The binder covers a patch of the target where the end of a helix, a proline-containing loop and a strand rich in charged residues lie together. The target is an archaeal GYD domain-containing protein, possibly one domain of it, and the binder is a nanobody (VHH). All structures and binding outcomes here are computed predictions, not measurements.

Target sequence: MHFVTLIRFKKKLTKEDVDRTDRIIRENPSVKVREMLWTFGHYDGILVAEAPDAETYLKFILQFTDYLSTETLAAFPREQALKLAGLR

Starting design: EVQLVESGGGLVQPGGSLRLSCTTSTSITSINSIGWYRQAPGKQRELVASISSSGSTYYADSMKGRFTISRDNARNTVFLEMNNLTTEDTAVYYCNAFLWSSYGRGTDYWGQGTQVTVSS

This is the structural model for those sequences.
């Protein structure tokens, strides 16, 4: 399943927070992080990922919520979405 | 580029065991995660188990207690031990390596697959 997570920092991030984020990603091999970007606007970051199901992804995201505010969108590849909408 | 070679598939009776191997062309300590996926006819490919470079593991709920993923860093090999097999485990099993590129994008590499058939 595909997910897009929009991120806002709850505080000024420290080097320790970055190291912790990297460790959580590394230690959750069921979640494939495809893109991870810092952004300059209403959101501070975006994460594009795949996981086997929503529960697995939620367990992954919950490990960040003490220092990141998150909004997660279920996502579909464009061709899959077009088929579901009857446009392909 | 990472090349992956699977082996250990075959025909086994229900209740039997198999050990799959995946050998990589690159050190497995430098690969972010290596996983086993399976695809039965007419079904989508599904994650069975995966192991990270740090040794953290994941198992799909239906495989817990029956399947074990492990790694041998010296041989650049990841194993899937499958016990108490049933006919529902019949599928092509694929090894997958997931890596960050030098440009910060996550990329998959896939093996050719190995057939596992569980039948009386």
């Amino acid at each position: 399943m595909h997910f897009v997570t929009l991120i806002r920092f709850k505080k000024k991030l420290t080097k320790e927070d970055v190291d912790r984020t990297d460790r959580i990603i590394r230690e959750n091999p069921s979640v494939k992080v495809r893109e991870m970007l810092w952004t300059f606007g209403h959101y501070d970051g975006i994460l594009v990922a795949e996981a086997p199901d929503a529960e697995t992804y939620l367990k992954f995201i919950l490990q960040f919520t003490d220092y990141l505010s998150t909004e997660t969108l279920a996502a579909f590849p464009r061709e899959q979405a077009l088929k579901l909408a009857g446009l392909r | 580029e990472v090349q992956l070679v699977e082996s250990g598939g075959g025909l086994v009776q229900p209740g039997g065991s198999l050990r799959l191997s995946c050998t990589t062309s690159t050190s497995i300590t430098s690969i972010n995660s290596i996983g086993w996926y399976r695809q039965a006819p007419g079904k989508q490919r599904e994650l069975v188990a995966s192991i990270s470079s740090s040794g953290s593991t994941y198992y799909a709920d239906s495989m817990k207690g029956r399947f074990t993923i492990s790694r041998d860093n010296a041989r650049n090999t990841v194993f899937l031990e499958m016990n108490n097999l049933t006919t529902e485990d019949t599928a092509v099993y694929y090894c997958n390596a997931f890596l960050w590129s030098s440009y910060g994008r996550g990329t998959d590499y896939w093996g050719q697959g190995t057939q596992v058939t569980v039948s009386s």

The binder's CDR2 lies against target Arg26 and Glu27 in the helix and target Pro29, Ser30 and Pro52 in loops. CDR3 follows the target strand from Lys32 to Glu35, while CDR1 and the framework add contacts nearby. Each round edits the baseline, the best design so far, and edits always refer to binder residues.

## Round 1

Ser52→Asp + Ser56→Arg ranks far worse than the starting design. In the baseline, binder Ser52 hydrogen-bonds to the backbone of target Arg26 and rests on target Pro29, while binder Ser56 touches target Glu27. The variant has no reliable placement, so its contacts are unknown. Aspartate lacks serine's hydrogen-bond donor, which may matter here.

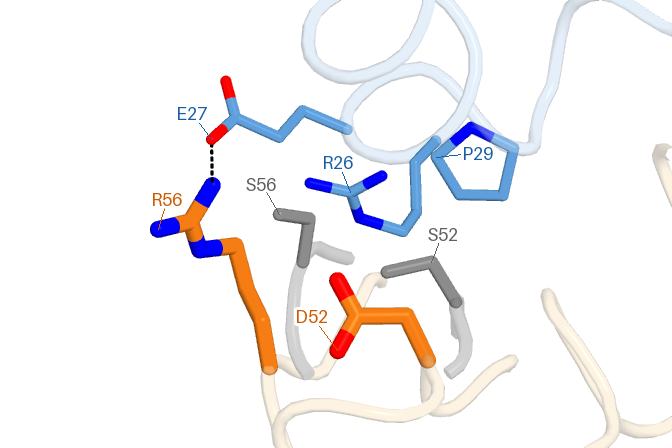
Ser52→Asp + Ser56→Arg, with old side chains in gray, new ones in orange, and target Arg26, Glu27 and Pro29 in blue. Only one of the repeated predictions is pictured each time, with dashes for its possible hydrogen bonds; the text counts only contacts that most of the models share.

## Round 2

The calculation strongly disfavors Ser52→Lys + Ser56→Ala. Lysine puts a long, flexible chain where a short hydroxyl meets the backbone of target Arg26, and alanine removes the hydroxyl beside target Glu27. No dependable complex emerges. With both charges faring poorly at binder position 52, size may matter more than charge.

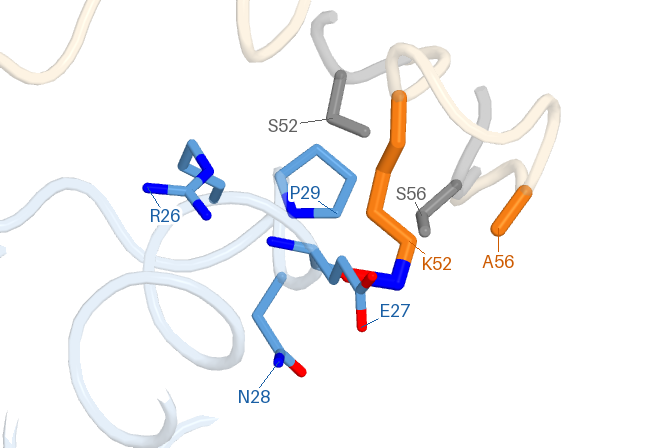
Ser52→Lys + Ser56→Ala beside target Arg26, Glu27, Asn28 and Pro29.

## Round 3

Ser50→Leu + Asp108→Asn is predicted to destabilize the complex greatly. Binder Leu50 lies against target Pro29, as the serine does. Binder Asp108 forms salt bridges with target Lys32 and Arg34, whereas neutral asparagine keeps only a hydrogen bond to that lysine. Lost charge pairing is a likely cost, despite an added hydrogen bond from the binder's Gly106 backbone to target Arg34, though the leucine may contribute.

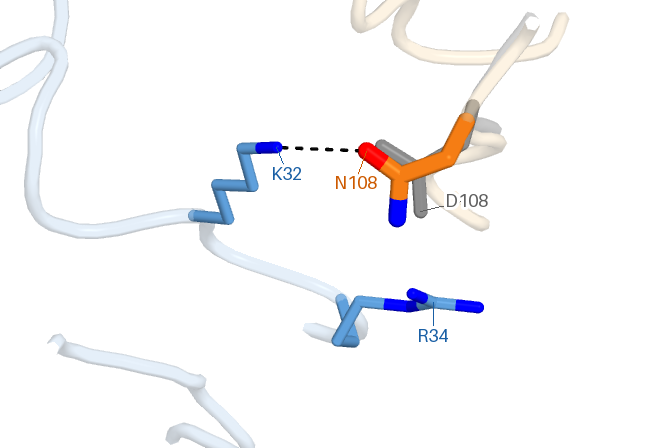
Asp108→Asn with target Lys32 and Arg34.

## Round 4

With Ser56→Tyr + Arg105→Tyr, the modelled interface deteriorates. Binder Tyr56 keeps the contact with target Glu27 and adds a hydrogen bond to it. Binder Tyr105 still lies against target Glu35 but cannot make arginine's salt bridge. The lost ion pair plausibly outweighs the new bond.

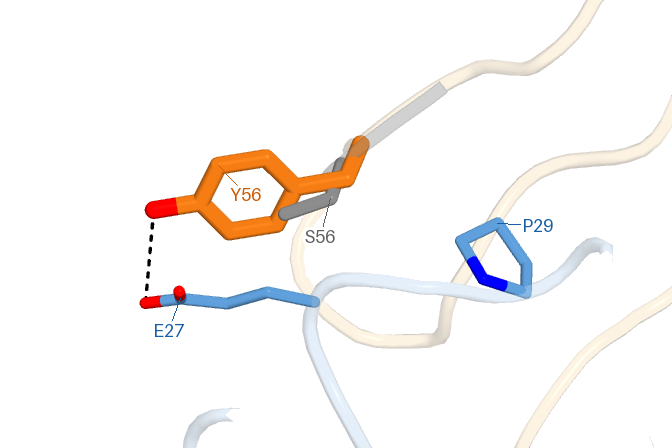
Ser56→Tyr near target Glu27 and Pro29.

## Round 5

Ser52→Asp + Trp100→Arg is expected to give a much weaker binder. The edits remove the hydroxyl bonded to the backbone of target Arg26 and replace the ring covering target Val33 with a charged group. The variant cannot be placed with confidence, but arginine seems a poor partner for a nonpolar valine.

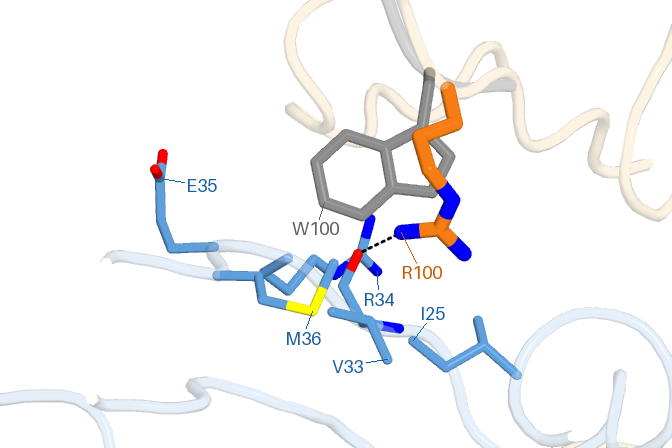
Trp100→Arg with target Ile25 and the strand from Val33 to Met36.

## Round 6

Ser52→His + Ser56→Lys ranks far below the baseline. Lysine could in principle pair with target Glu27, but no trustworthy structure emerges to show it. Histidine is much bulkier than the serine seated by target Arg26 and Pro29, which again suggests limited room at binder position 52.

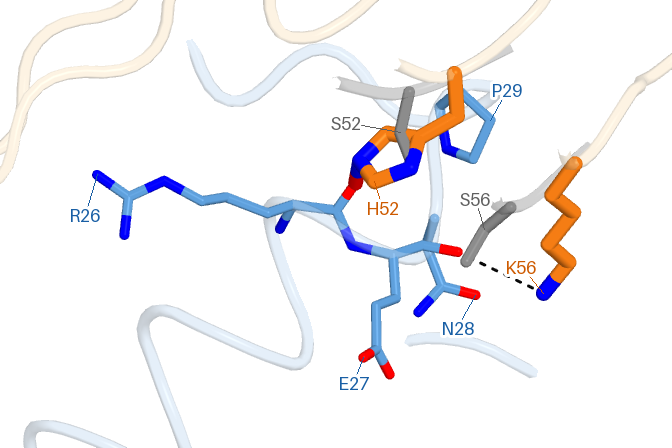
Ser52→His + Ser56→Lys alongside target Arg26 through Pro29.

## Round 7

Ser50→Glu + Gly104→Phe is heavily disfavored. In the baseline, binder Ser50 sits against target Pro29, and binder Gly104 only grazes target Arg34 and Glu35. The variant's binding mode is uncertain. A charge against proline could be costly, as could losing glycine's flexibility in CDR3.

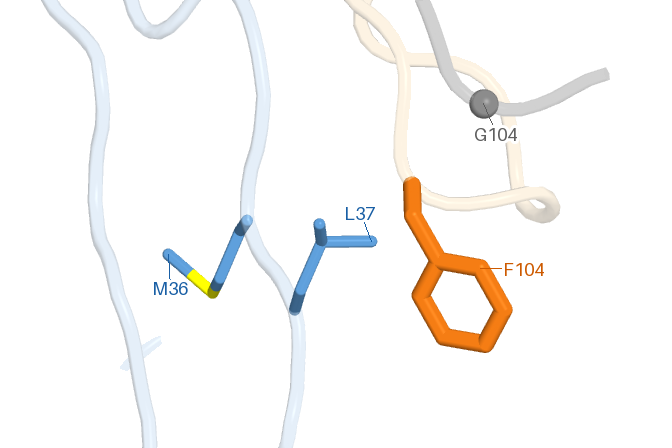
Gly104→Phe near target Met36 and Leu37.

## Round 8

Ser54→Ile + Trp100→Leu ranks better and becomes the baseline. Binder Ile54 reaches both target Arg26 and Glu27, where serine meets only the arginine, and binder Leu100 keeps the contact with target Val33. Binder Gly106 gains a main-chain hydrogen bond with that valine, while contacts lapse between binder Leu47 and target Pro52 and between binder Phe98 and target Arg34.

Isoleucine may cover the nonpolar stems of the helix side chains, and the smaller leucine may let CDR3 settle against the strand. Neither edit is tested alone.

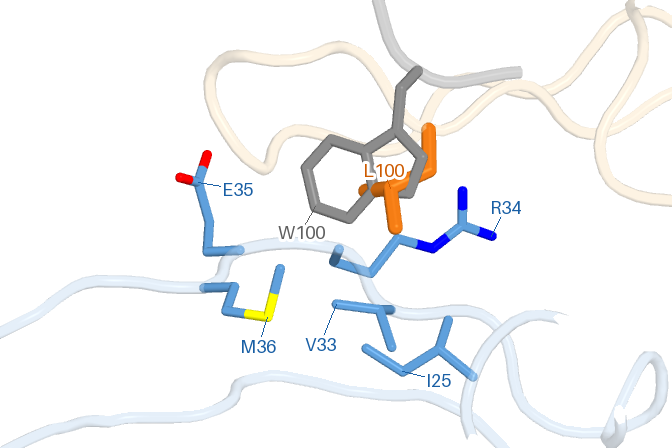
Trp100→Leu with target Ile25 and Val33 through Met36.

## Round 9

The modelled interface deteriorates sharply with Tyr58→Leu + Gly106→Pro. In the baseline, binder Tyr58 spans target Ser30 and Pro52, and binder Gly106 pairs with the backbone of target Val33 and Arg34. No reliable pose remains. Proline has no amide hydrogen and restricts the backbone, so it could disrupt that pairing, while leucine lacks tyrosine's reach.

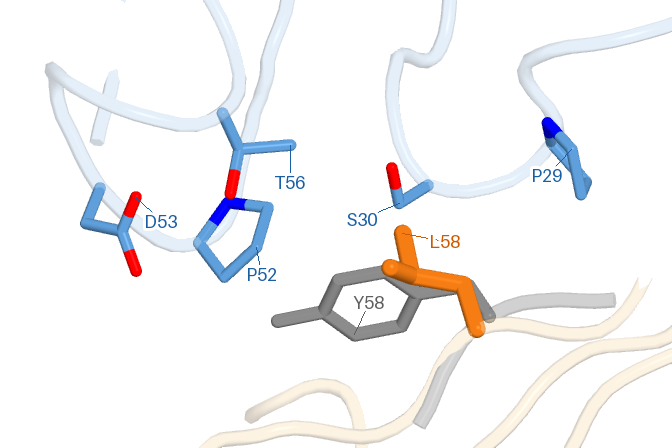
Tyr58→Leu among target Pro29, Ser30, Pro52, Asp53 and Thr56.

## Round 10

Ser33→Tyr + Phe98→Ile is predicted to bind far more weakly. Binder Ser33 fits against target Pro29, and binder Phe98 covers target Lys32 and Val33. The new contacts cannot be read with confidence. Tyrosine may crowd the proline, and branched isoleucine may be a poor substitute for a flat ring.

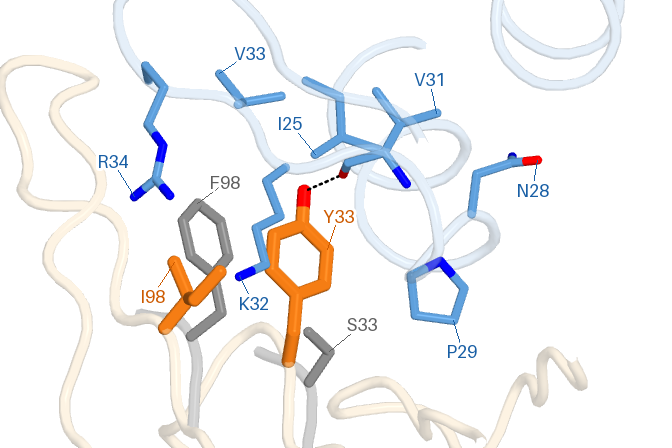
Ser33→Tyr + Phe98→Ile with target residues including Pro29, Lys32 and Val33.

## Round 11

Phe98→Lys + Asp108→Val ranks much worse. The edits remove the ring over target Lys32 and Val33 and the carboxylate that bridges target Lys32 and Arg34. Although the variant has no dependable pose, adding a positive charge and removing a negative one beside two basic residues is likely unfavorable.

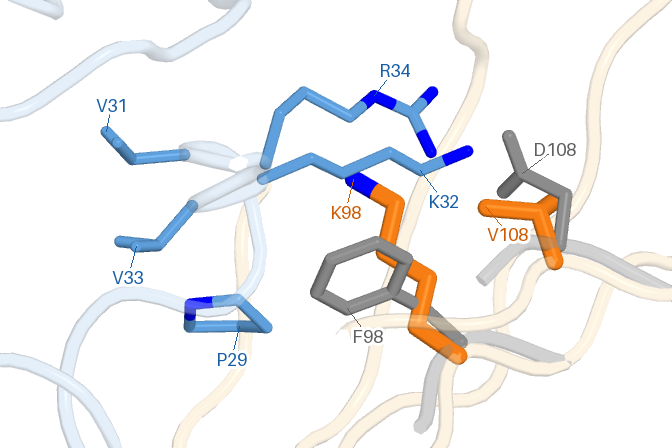
Phe98→Lys + Asp108→Val, laid onto the baseline's pose, with target Pro29 and Val31 through Arg34.

## Round 12

Ser52→Thr + Gly104→Tyr is strongly disfavored by the calculation, and its placement is unresolved. Threonine retains a hydroxyl that could bond to the backbone of target Arg26 but adds a methyl group near target Pro29. Binder Gly104 makes a main-chain hydrogen bond with target Met36 in this baseline, which a large side chain might disturb. Either edit could be responsible.

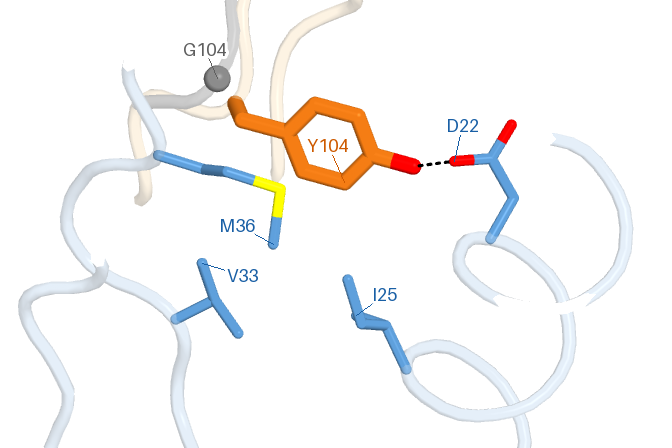
Gly104→Tyr with target Asp22, Ile25, Val33 and Met36.

## Round 13

Ser53→Tyr + Gly104→Arg is predicted to destabilize the complex. Binder Tyr53 turns a marginal contact with target Arg26 into packing and a hydrogen bond. However, binder Arg104 loses glycine's bond to target Met36 and finds no lasting partner. Binder Gly106 also loses its bond to target Val33, though it and binder Phe98 gain contacts with target Arg34. Backbone pairing along the strand may be worth more than these additions.

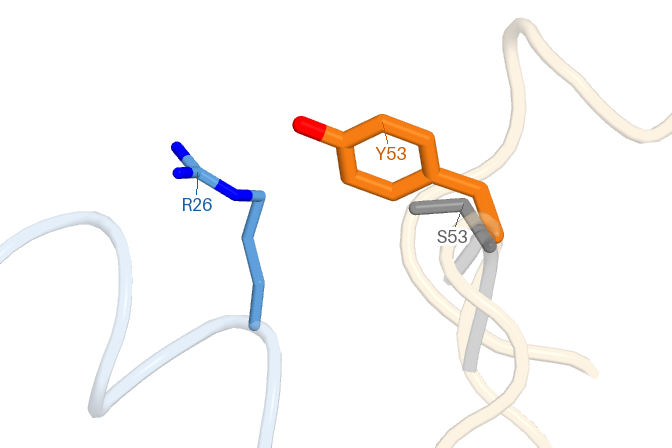
Ser53→Tyr beside target Arg26.

## Round 14

With Ser33→Thr + Phe98→Tyr, the modelled interface improves, and both edits carry forward. Binder Thr33 stays on target Pro29. Binder Tyr98 preserves the ring's contacts with target Lys32 and Val33 and adds a hydrogen bond to the valine's backbone. Around target Pro29, binder Ser50 gains a bond to the backbone and binder Ser56 gains a contact. These modest enlargements appear to add interactions while preserving the existing fit, though their shares cannot be separated.

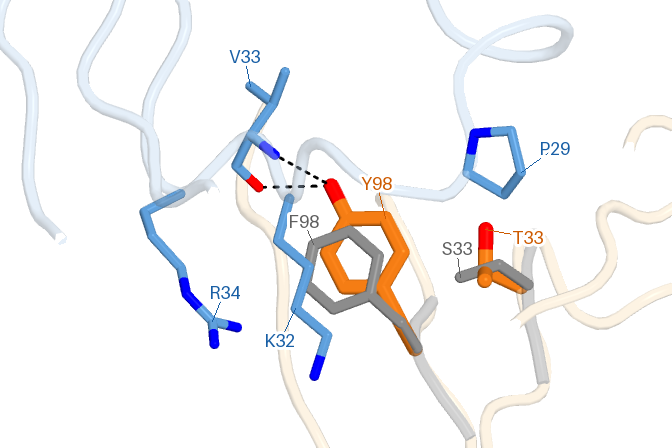
Ser33→Thr + Phe98→Tyr with target Pro29, Lys32, Val33 and Arg34.

## Round 15

The calculation favors Asn32→Thr + Tyr103→Gly, making it the new baseline. Binder Thr32 brushes target Arg26, where asparagine has no consistent contact. Binder position 103 remains at the margin of target Met36 with either residue. These contacts do not explain the gain.

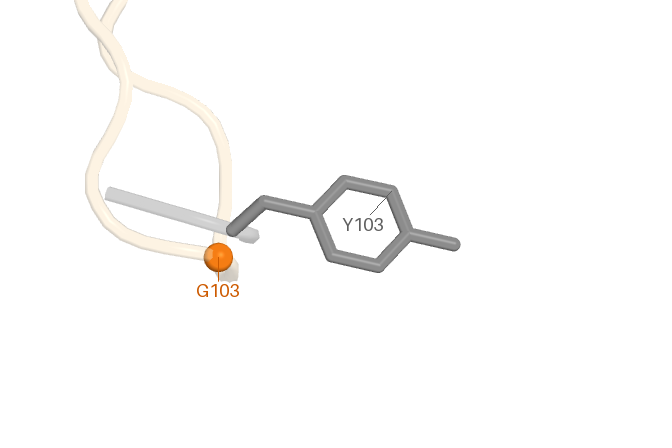
Tyr103→Gly, with no target residue near enough to draw.

## Round 16

Ile51→Leu + Tyr58→Ile ranks far worse. Binder position 51 loses its faint contact with target Pro29. Binder Ile58 touches that proline but gives up tyrosine's coverage of target Ser30 and Pro52. The contacts that binder Ser50 and Ser56 gain in round 14 also disappear, suggesting that CDR2 sits less well on the loop.

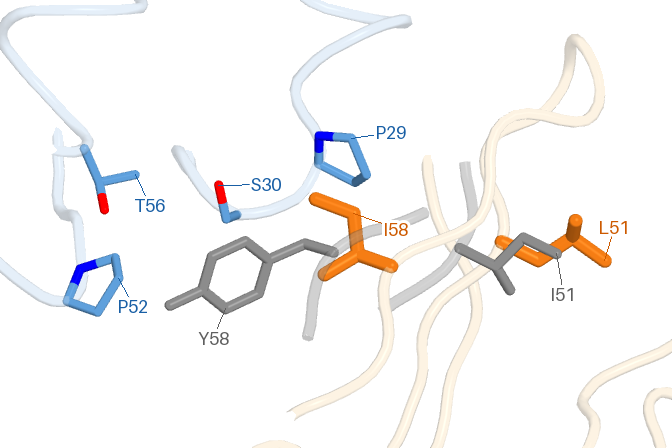
Ile51→Leu + Tyr58→Ile near target Pro29, Ser30, Pro52 and Thr56.

## Round 17

Tyr58→Thr + Thr107→Asp is expected to be a far weaker binder. Binder Thr107 only skims target Arg34, and the variant's pose is too uncertain to show whether aspartate pairs with it. Threonine is probably too short to replace the ring across target Ser30 and Pro52.

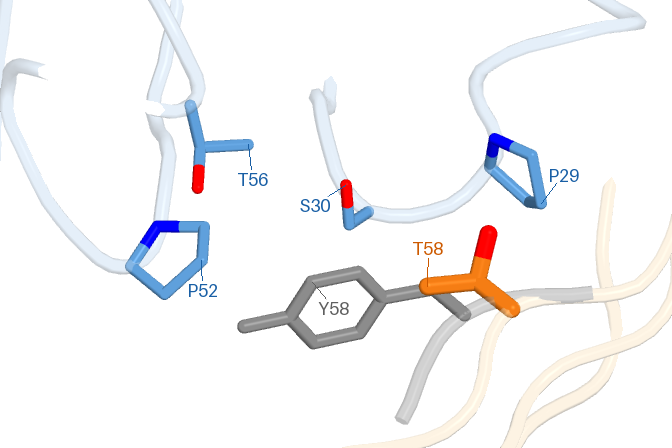
Tyr58→Thr with target Pro29, Ser30, Pro52 and Thr56.

## Round 18

Tyr58→His + Gly106→Asn is predicted to destabilize the complex severely, with no reliable placement. Histidine offers target Ser30 and Pro52 a smaller, more polar ring. Asparagine adds a side chain where glycine bonds to target Arg34 through its backbone. Either change could spoil the fit.

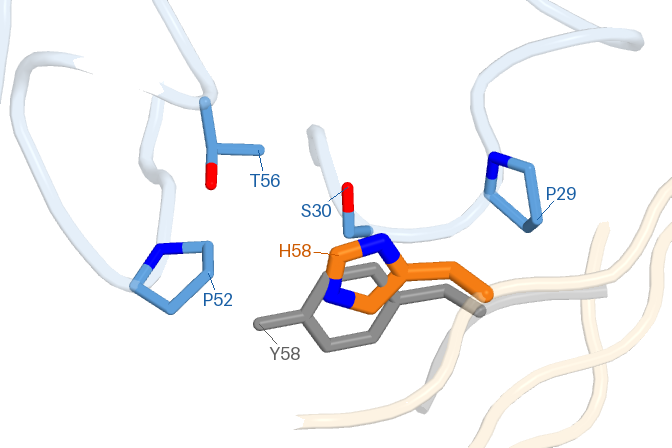
Tyr58→His beside target Pro29, Ser30, Pro52 and Thr56.

## The resulting design

The best design is the baseline from round 15, carrying Asn32→Thr + Ser33→Thr + Ser54→Ile + Phe98→Tyr + Trp100→Leu + Tyr103→Gly. It ranks far better than the start, and its interface is predicted with confidence.

Final sequence: EVQLVESGGGLVQPGGSLRLSCTTSTSITSITTIGWYRQAPGKQRELVASISSIGSTYYADSMKGRFTISRDNARNTVFLEMNNLTTEDTAVYYCNAYLLSSGGRGTDYWGQGTQVTVSS

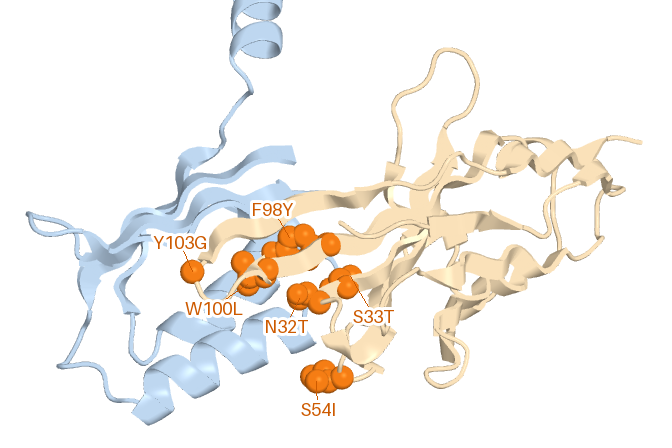
The final complex, with the target in pale blue, the binder in pale orange, and side chains that differ from the start as orange spheres.

## What this target wants

Because every edit comes in a pair, preferences at single positions are inferences. Along the target strand, the predictions favor complementary charges: binder Asp108 for target Lys32 and Arg34, and binder Arg105 for target Glu35. Binder Tyr37 and Asn96, both untested, also hydrogen-bond to target Lys32. The favored design covers target Val33 with a hydrogen-bonding aromatic, binder Tyr98, and a medium-sized hydrophobe, binder Leu100, which also reaches target Ile25. Glycines at binder positions 104 and 106 pair with the strand's backbone.

Around target Pro29, the predictions favor small hydroxyl-bearing residues at binder positions 33, 50, 52 and 56. These are flanked by nonpolar binder Ile54 on the helix and binder Tyr58 across target Ser30 and Pro52.

The calculations disfavor designs that put bulk or charge at binder positions 50 and 52, replace binder Tyr58, remove the ring at binder position 98, give side chains to the two pairing glycines, or sacrifice the salt bridges.